# An antibody Fv against a Bizionia AraC family regulator

The binder covers a patch of strands and adjoining loops on an AraC family transcriptional regulator from Bizionia, where charged, polar and hydrophobic side chains lie together.

Target sequence: MNMLHNIAQGLEHSEQIVLKNLFNSESSNLTAVSLKREVILPKRIASTKTKILVVKGEIDFNMEGQSFRLAMFDTYNVPLEQAYCIQAYNDAVFLVLAEH

Starting Fv: VH: EVQLVESGGGLVQPGGSLRLSCAASGFTYDNYITHWVRQAPGKGLEWVASILSFPGKTSYADSVKGRFTISADTSKNTAYLQMNSLRAEDTAVYYCARVPIYSSSGYSLNYLAYWGQGTLVTVSS VL: DIQMTQSPSSLSASVGDRVTITCRASQSIDSYLAWYQQKPGSAPSLLIYSASSLQSGVPSRFSGSRSGTDFTLTISSLQPEDFATYYCQQYYDSESLTFGQGTKVEIK

Backbone model:
């Protein structure tokens, strides 16, 4: 079963945000996040090495003084100990890989 | 409970400036979207500007772009609207409104759940 | 950019009547539509968000629906306290929110 299809299904059913853990180990986890257009994933801080991969749509990665548009298949290494939030520009799905 | 209180309205001559404040209380989150919406006497609602308090992302209606500046001071839980080069058509009651941001699913942004009672700005000679 | 055309501009109705107000978007806005009530001398208050979701504390006689780009606010049995002006608002474009022109409801 393709978990990305299940996440994309959430967008088709007008769900605002869906989070699903795809993989979790002692050393890392991988989470899929879907956001409907304009929905904000609230302010957070990465305390461990974290990478984002966009798999559908586009998101704005917002930090103090900086904002980046990330499109499908873009990757981004999240700066440690820096506050950020993510807003979907259009219906989007991205993966978050975090180390422990 | 959430409360919003606008202040800073008054009478001003064309070309003048005013600074409006929107003081908020009762919010449990440190990131908000604040909007200013105005209503000219006997007229409908017109959106003016918005700010996402972190990271300070702003948007403006075309009618005020370049003349008005929205800002936020999260340490004071207050948003501001600096209005410059005021014109007679800016005469209105100015409301602030907020949508708290939280992680619950089903949350939609930019619908205006909380409103202040408004502050009147009159621009005339 | 996104224009919201609201109708009627005004109406008069009796207590107990079913009242329907419509709002048409100039393009698809999904369900990113809110309805507000404004009583004379007061700030607007939120009635409905996401086209059909009732805000907490709003009486169940209020409902909203969507058909394509057409949105409807319905008051199933009009009450005296429902004398007000009603506005729709799209929030599909977060950089340019727009309101309908309003519908004034008078109680006879």
């Amino acid at each position: 079963m393709n978990m990305l299809h299940n996440i994309a299904q959430g967008l088709e059913h007008s769900e605002q945000i869906v989070l699903k853990n795809l993989f979790n180990s002692e050393s890392s986890n991988l989470t899929a996040v879907s956001l409907k257009r304009e929905v904000i994933l609230p302010k957070r801080i990465a305390s461990t090495k974290t990478k984002i991969l966009v798999v559908k749509g586009e998101i704005d990665f917002n930090m103090e003084g900086q904002s980046f548009r990330l499109a499908m298949f873009d990757t981004y290494n999240v700066p440690l100990e820096q506050a950020y939030c993510i807003q979907a520009y259009n219906d989007a799905v991205f993966l978050v890989l975090a180390e422990h | 409970e959430v409360q919003l209180v606008e202040s800073g309205g008054g009478l001003v001559q064309p070309g003048g400036s005013l600074r409006l404040s929107c003081a908020a209380s009762g919010f449990t989150y440190d990131n908000y979207i604040t909007h200013w919406v105005r209503q000219a006497p006997g007229k409908g609602l017109e959106w003016v500007a918005s700010i996402l308090s972190f990271p300070g992302k702003t948007s403006y209606a075309d009618s005020v772009k370049g003349r008005f500046t929205i800002s936020a001071d999260t340490s004071k839980n207050t948003a501001y609207l600096q209005m410059n080069s005021l014109r007679a058509e800016d005469t209105a009651v100015y409301y602030c409104a907020r949508v708290p941001i939280y992680s619950s699913s089903g949350y939609s942004l930019n619908y205006l759940a909380y409103w202040g009672q408004g502050t009147l700005v009159t621009v005339s000679s | 950019d996104i224009q919201m055309t609201q109708s009627p501009s005004s109406l008069s109705a009796s207590v107990g009547d079913r009242v329907t107000i419509t709002c048409r978007a100039s393009q698809s806005i999904d369900s990113y539509l809110a309805w507000y009530q404004q009583k004379p001398g007061s700030a607007p208050s939120l009635l409905i968000y996401s086209a059909s979701s009732l805000q907490s504390g709003v009486p169940s006689r209020f409902s909203g629906s969507r058909s394509g780009t057409d949105f409807t606010l319905t008051i199933s049995s009009l009450q005296p306290e429902d004398f007000a002006t009603y506005y729709c608002q799209q929030y599909y474009d977060s950089e340019s929110l727009t309101f309908g022109q309003g519908t004034k409801v008078e109680i006879k």

All structures and outcomes described here are computed predictions, plausible but unverified by experiment. Binder residues are labelled heavy or light and numbered sequentially along each chain; unlabelled residues are the target's. Each mutant builds on the current lead, and its swaps are kept only if it takes over.

## 1. Light Glu95 to Arg

Light Glu95, in CDR-L3, has no stable target contact. Adding arginine here should tighten binding, and the mutant becomes the current lead. The arginine also lacks a steady partner, though heavy Tyr107 now meets Val39. Longer-range electrostatics may explain the gain.

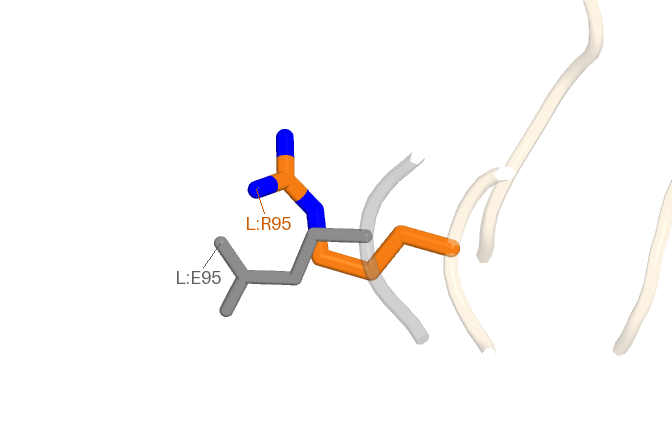
Light Glu95 to Arg, old side chain gray and new orange, with no target residue (blue in close-ups) near enough to draw. The close-ups each come from a single predicted structure, whose polar contacts are dashed; the text counts only contacts that most of the models share.

## 2. Heavy Tyr29 to Asp and Pro55 to Ala

Heavy Tyr29, in CDR-H1, makes no lasting contact; heavy Pro55, in CDR-H2, rests against Asn62 and Met63. Predicted recognition is greatly improved in this mutant, which becomes the current lead. Heavy Ala55 keeps Asn62 and forms a backbone hydrogen bond with Gln66. Restoring the amide hydrogen that proline lacks may help, although neither swap is tested alone.

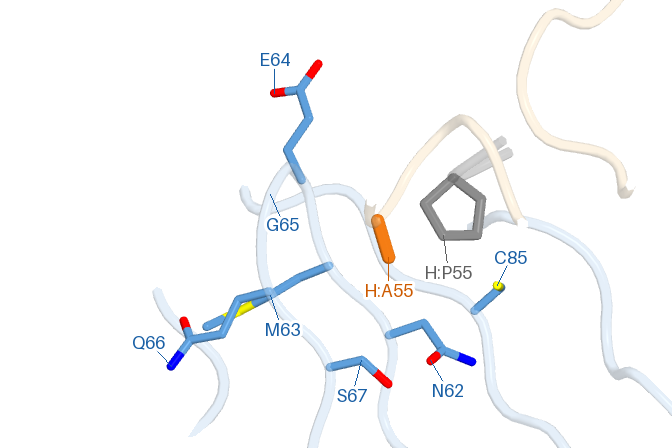
Heavy Pro55 to Ala, with target Asn62, Met63 and Gln66.

## 3. Heavy Ala55 to Ser and Ser108 to Asn; light Tyr32 to Ser and Ser94 to Asn

All four make hydrogen bonds: heavy Ala55 to Gln66, heavy Ser108 to Ile40, light Tyr32 to Gln16 and Arg37, and light Ser94 to Glu38. Predicted affinity is sharply down. The model cannot place the binder reliably, and no single swap can be blamed.

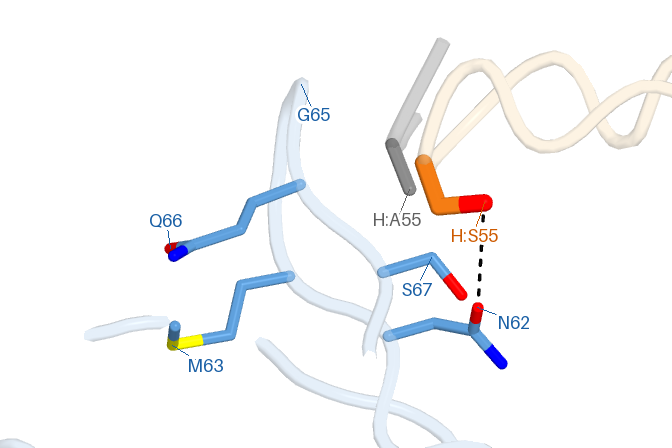
Heavy Ala55 to Ser, with target Asn62, Gly65 and Gln66.

## 4. Heavy Asn31 to Tyr

Heavy Asn31, in CDR-H1, leans on Lys43. The mutant is predicted to bind about as effectively as the current lead. Tyrosine finds no steady partner, suggesting that the original contact matters little.

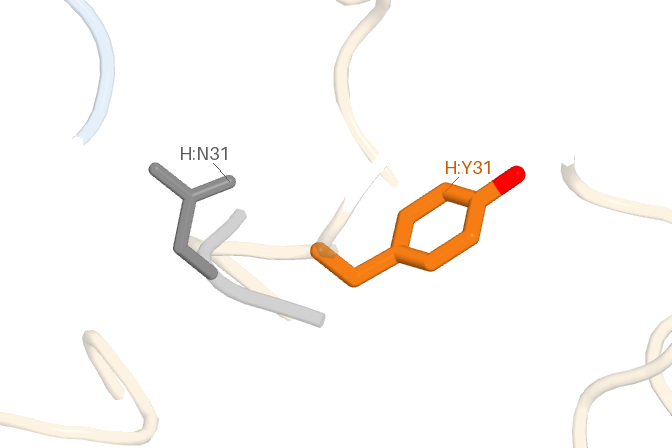
Heavy Asn31 to Tyr, with the old binder overlaid on the new pose and no target residue in range.

## 5. Light Tyr32 to Glu

Light Tyr32, in CDR-L1, lies against Arg37 and Glu38 and hydrogen-bonds to Gln16 and the Arg37 backbone. Introducing glutamate should make binding much weaker. No dependable pose emerges. Losing the ring probably hurts, perhaps compounded by repulsion from Glu38.

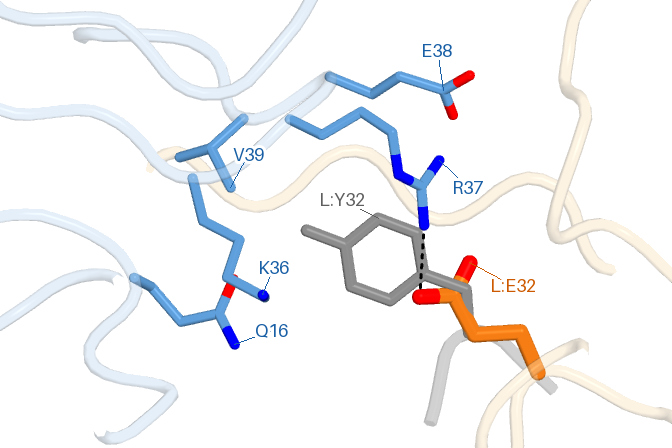
Light Tyr32 to Glu, with target Gln16, Arg37 and Glu38.

## 6. Light Tyr92 to Ala

Light Tyr92, in CDR-L3, meets Arg37 through packing and a backbone hydrogen bond. In the alanine mutant, modelled recognition roughly equals the current lead's. Alanine only grazes Arg37 and Glu38, but Arg37 gains a hydrogen bond with light Ser28 and a salt bridge with light Asp30, which may compensate.

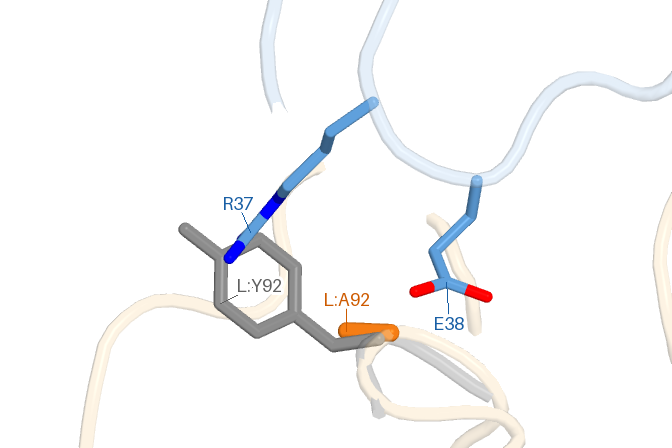
Light Tyr92 to Ala, with target Arg37 and Glu38.

## 7. Heavy Asn110 to Val

Heavy Asn110, in CDR-H3, brushes Glu38, Ile40 and Gln87. With valine, computed affinity goes down. It still skims Glu38 and Gln87, and heavy Lys57 gains a hydrogen bond to Gln87. These contacts do not explain the loss.

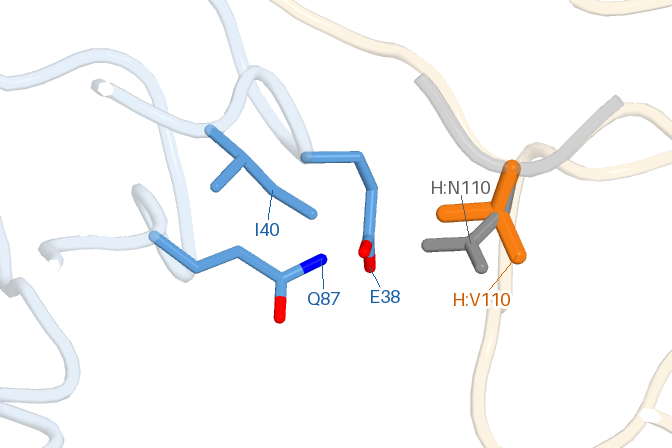
Heavy Asn110 to Val, with target Glu38, Ile40 and Gln87.

## 8. Heavy Gly106 to Ser

Heavy Gly106, in CDR-H3, just reaches Leu41 and Pro42. The serine mutant is expected to be about as good a binder as the current lead. It adds only a glancing contact with Ile17, so there seems to be room for a small side chain but little reward.

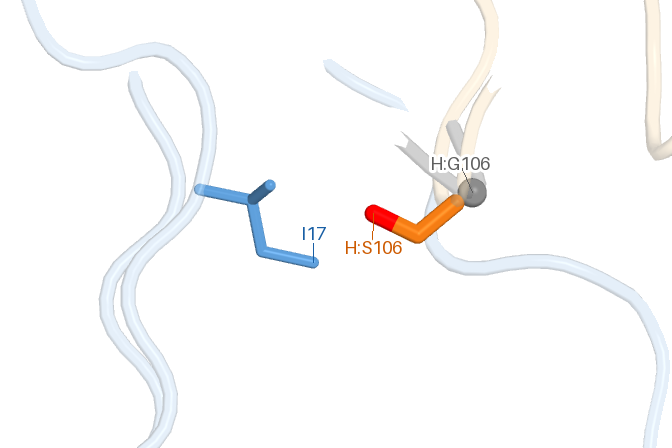
Heavy Gly106 to Ser, with target Ile17.

## 9. Heavy Asn31 to Trp, Phe54 to Asn, Ser108 to Tyr and Asn110 to Leu

Heavy Phe54, in CDR-H2, nestles among Lys43, Asn62, Met63, Glu64, Ala83 and Tyr84. Heavy Asn31 touches Lys43, heavy Ser108 bonds to the Ile40 backbone, and heavy Asn110 makes only faint contacts. Together these swaps should greatly weaken binding.

Heavy Asn54 keeps a backbone bond with Gly65 and hydrogen-bonds to Glu64, but loses the ring's packing, while heavy Trp31 covers part of that patch. Heavy Tyr108 meets Ile40 and Pro42 without the backbone bond, and heavy Leu110 meets Glu38. The new contacts apparently cannot replace the old.

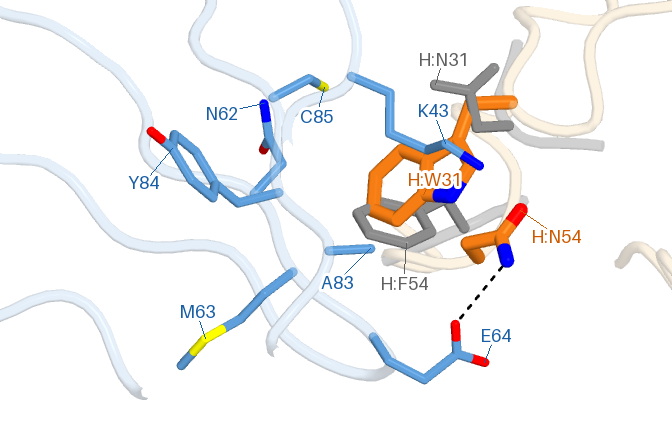
Heavy Phe54 to Asn and Asn31 to Trp, with target Lys43, Met63, Glu64 and Ala83.

## 10. Heavy Gly106 to Gln; light Tyr32 to Val

Heavy Gly106 skirts Leu41 and Pro42, while light Tyr32 engages Gln16, Arg37 and Glu38. In this mutant, predicted recognition is far poorer than in the current lead. Glutamine merely brushes Pro42, and valine holds no stable contact. The missing tyrosine is the likelier cause, given mutant 5.

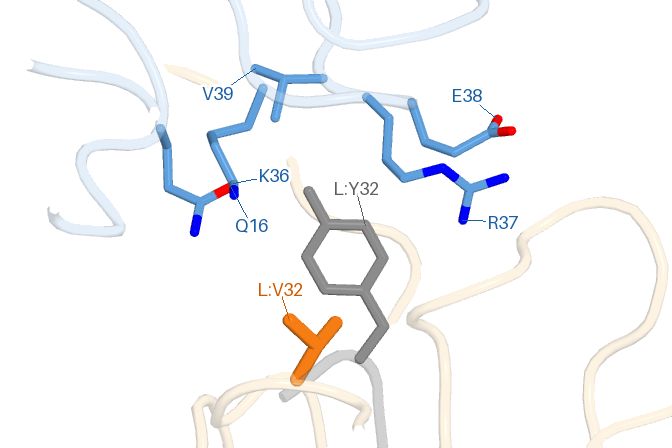
Light Tyr32 to Val, with target Gln16, Arg37 and Glu38.

## 11. Heavy Asn31 to Tyr, Leu52 to Ile and Gly106 to Asp; light Asp30 to Ser

Heavy Asn31 touches Lys43, heavy Leu52 rests on Asn62 and Cys85, and heavy Gly106 grazes Leu41 and Pro42. Light Asp30 forms a salt bridge with Lys36. Predicted affinity goes up, and all four swaps enter the current lead.

Of the new residues, only heavy Ile52 makes a firm contact, with Asn62. Elsewhere, heavy Asp29 and heavy Tyr32 gain hydrogen bonds to Lys43, and that tyrosine also lies against it. A better-seated CDR-H1 may be responsible, but no individual swap can be credited.

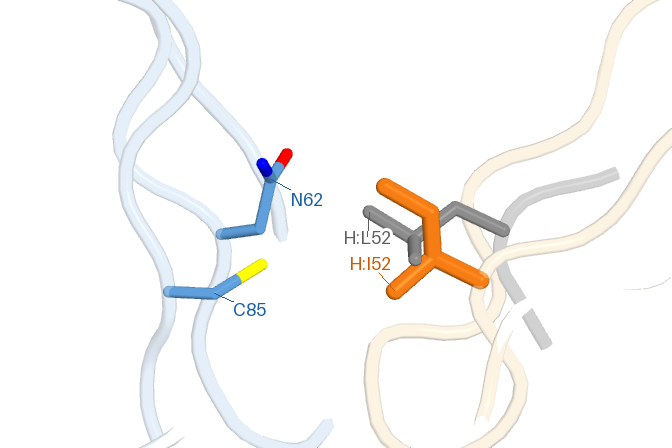
Heavy Leu52 to Ile, with target Asn62 and Cys85.

## 12. Light Arg95 to Glu

Light Arg95 has no steady partner on the target. The reverted mutant is predicted to be a much weaker binder than the current lead. Glutamate sits near Asp60, and heavy Ile52 loses Asn62. Repulsion between the acids is a likely reason, consistent with mutant 1.

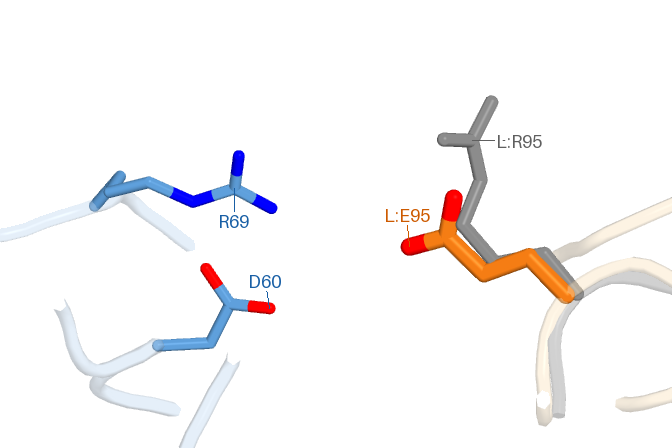
Light Arg95 to Glu, with target Asp60 and Arg69.

## 13. Heavy Phe54 to Leu, Ser108 to Met and Leu109 to Phe; light Tyr32 to Met

Heavy Phe54 occupies the patch around Met63 and Tyr84, and heavy Ser108 bonds to Ile40. Heavy Leu109 covers Glu38 and Val39, and light Tyr32 covers Arg37 and Glu38. Adding these swaps should make binding far weaker. The modelled placement becomes uncertain, plausibly because two aromatic anchors disappear together.

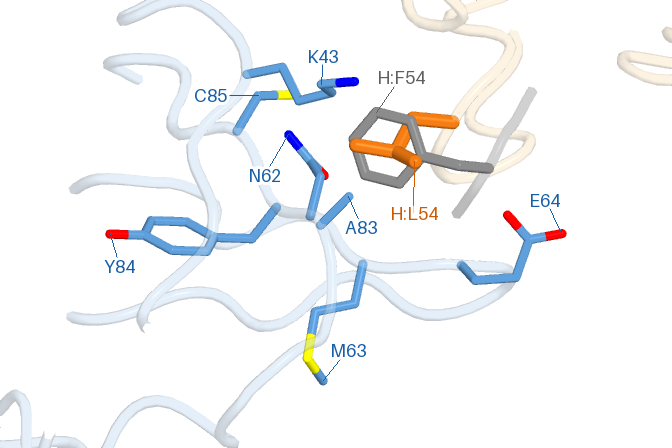
Heavy Phe54 to Leu, with target Lys43, Met63 and Tyr84.

## 14. Heavy Phe54 to Gly and Leu109 to Val

Heavy Phe54 spans the surface from Lys43 to Met63 and Tyr84; heavy Leu109 lies on Glu38 and Val39. In this mutant, computed recognition is far poorer. No convincing complex forms in the model. Both swaps remove nonpolar bulk, and glycine may also loosen CDR-H2.

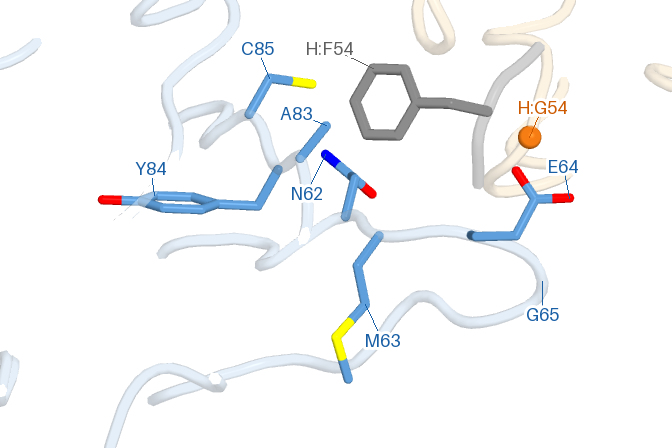
Heavy Phe54 to Gly, with target Met63, Gly65 and Tyr84.

## 15. Heavy Tyr107 to Leu

Heavy Tyr107, in CDR-H3, lies across Gln16, Ile17 and Val39. Expected affinity drops steeply. Leucine retains only Ile17, and light Ser94 loses a hydrogen bond to Gln87. The smaller, branched side chain probably cannot span what the flat ring covers.

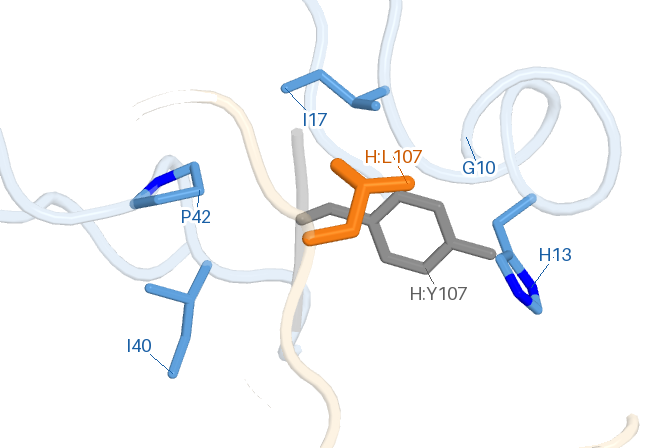
Heavy Tyr107 to Leu, with the old binder overlaid on the new pose, beside target His13, Ile17 and Ile40.

## 16. Light Tyr32 to Arg

Light Tyr32 rests on Arg37 and Glu38 and bonds to the Arg37 backbone. The arginine mutant is modelled as a much weaker binder than the current lead. It keeps that bond and adds one to Gln16, but the packing disappears, and heavy Phe54 loses Glu64. Hydrogen bonds alone seem unable to replace the ring.

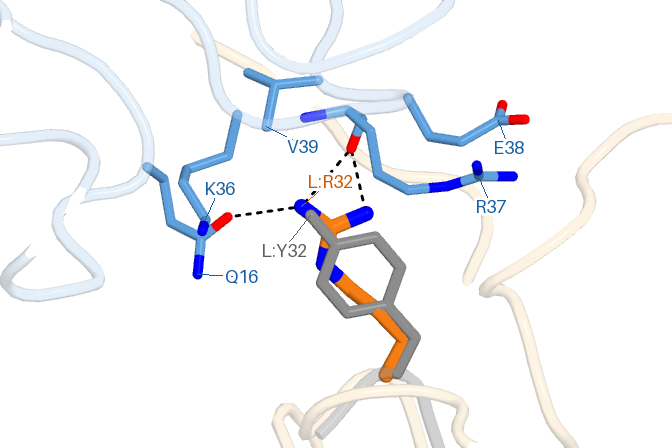
Light Tyr32 to Arg, with target Gln16, Arg37 and Glu38.

## 17. Light Tyr92 to Glu and Ser94 to Arg

Light Tyr92 holds Arg37, and light Ser94 hydrogen-bonds to Glu38 and Gln87. Introducing this pair should weaken binding greatly. The model finds no trustworthy arrangement. Since light position 92 tolerated alanine earlier, the cause may be its new charge or crowding at light position 94.

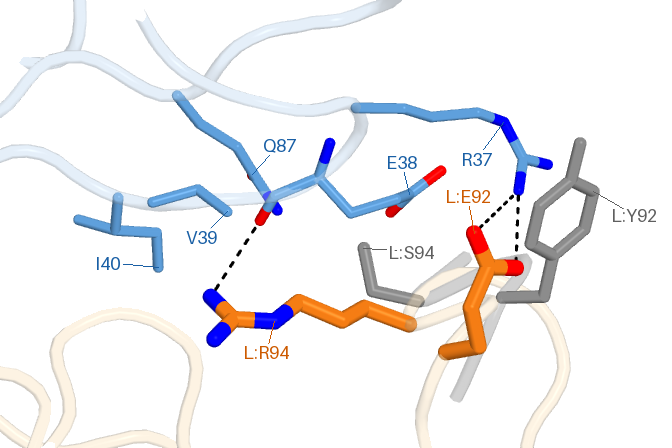
Light Ser94 to Arg and Tyr92 to Glu, with target Arg37, Glu38 and Gln87.

## 18. Heavy Ile52 to Phe, Ala55 to Pro and Leu109 to Tyr; light Asp93 to Asn

Heavy Ile52 and heavy Ala55 touch Asn62, and the alanine also bonds to Gln66. Heavy Leu109 covers Glu38 and Val39, while light Asp93 sits near the like-charged Glu38. Predicted recognition is far poorer in this mutant, and its pose is unresolved. Proline cannot donate a backbone hydrogen bond and the larger rings may crowd the interface, perhaps outweighing any relief of repulsion.

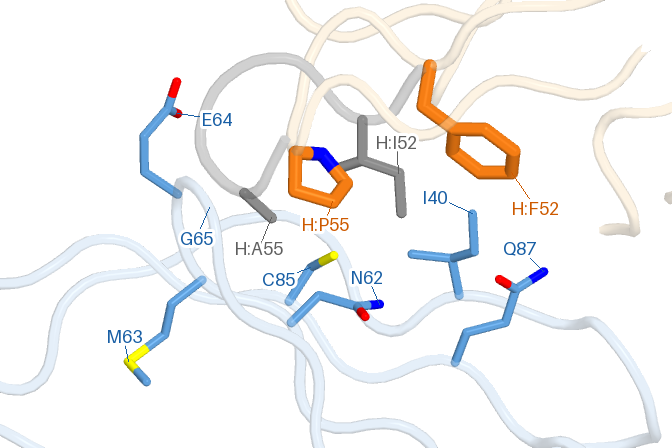
Heavy Ala55 to Pro and Ile52 to Phe, with target Asn62, Gly65 and Cys85.

## The resulting design

Mutant 11 is the best overall, with a confidently modelled interface and predicted binding far better than at the start. It carries the swaps of mutants 1, 2 and 11.

Final Fv: VH: EVQLVESGGGLVQPGGSLRLSCAASGFTDDYYITHWVRQAPGKGLEWVASIISFAGKTSYADSVKGRFTISADTSKNTAYLQMNSLRAEDTAVYYCARVPIYSSSDYSLNYLAYWGQGTLVTVSS VL: DIQMTQSPSSLSASVGDRVTITCRASQSISSYLAWYQQKPGSAPSLLIYSASSLQSGVPSRFSGSRSGTDFTLTISSLQPEDFATYYCQQYYDSRSLTFGQGTKVEIK

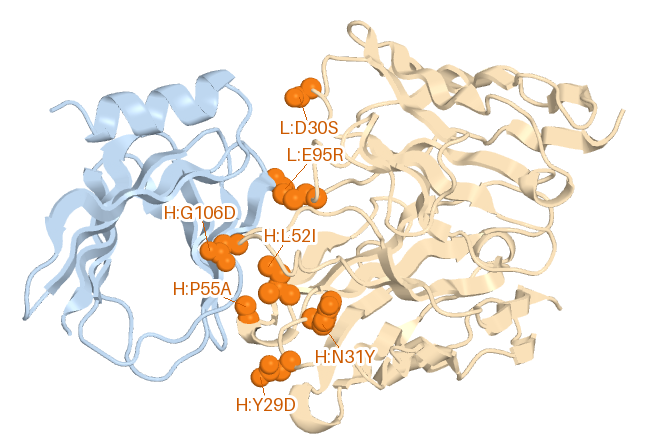
The whole final complex, target pale blue and binder pale orange, with side chains changed from the start as orange spheres.

## What this target wants

The predictions favor three aromatic anchors: light Tyr32 on Arg37 and Glu38, heavy Tyr107 across Gln16, Ile17 and Val39, and heavy Phe54 in the patch around Met63 and Tyr84. Single swaps support both tyrosines, whereas the phenylalanine is only ever changed alongside other residues.

Around them, the favored design has small residues making hydrogen bonds: heavy Ala55 and heavy Ser108 with the backbones of Gln66 and Ile40, and light Ser94 with Glu38 and Gln87. Aliphatic heavy Leu109 covers Glu38 and Val39, heavy Asp29 and heavy Tyr32 hold Lys43, and heavy Lys57 pairs with Asp60. Arginine is preferred over glutamate at light 95, and asparagine over valine at heavy 110. Heavy 31, heavy 106 and light 92 tolerate some variation.

The predictions argue against removing the anchoring rings, placing an acid near Asp60 and, less certainly, putting proline or bulky side chains at the small hydrogen-bonding positions.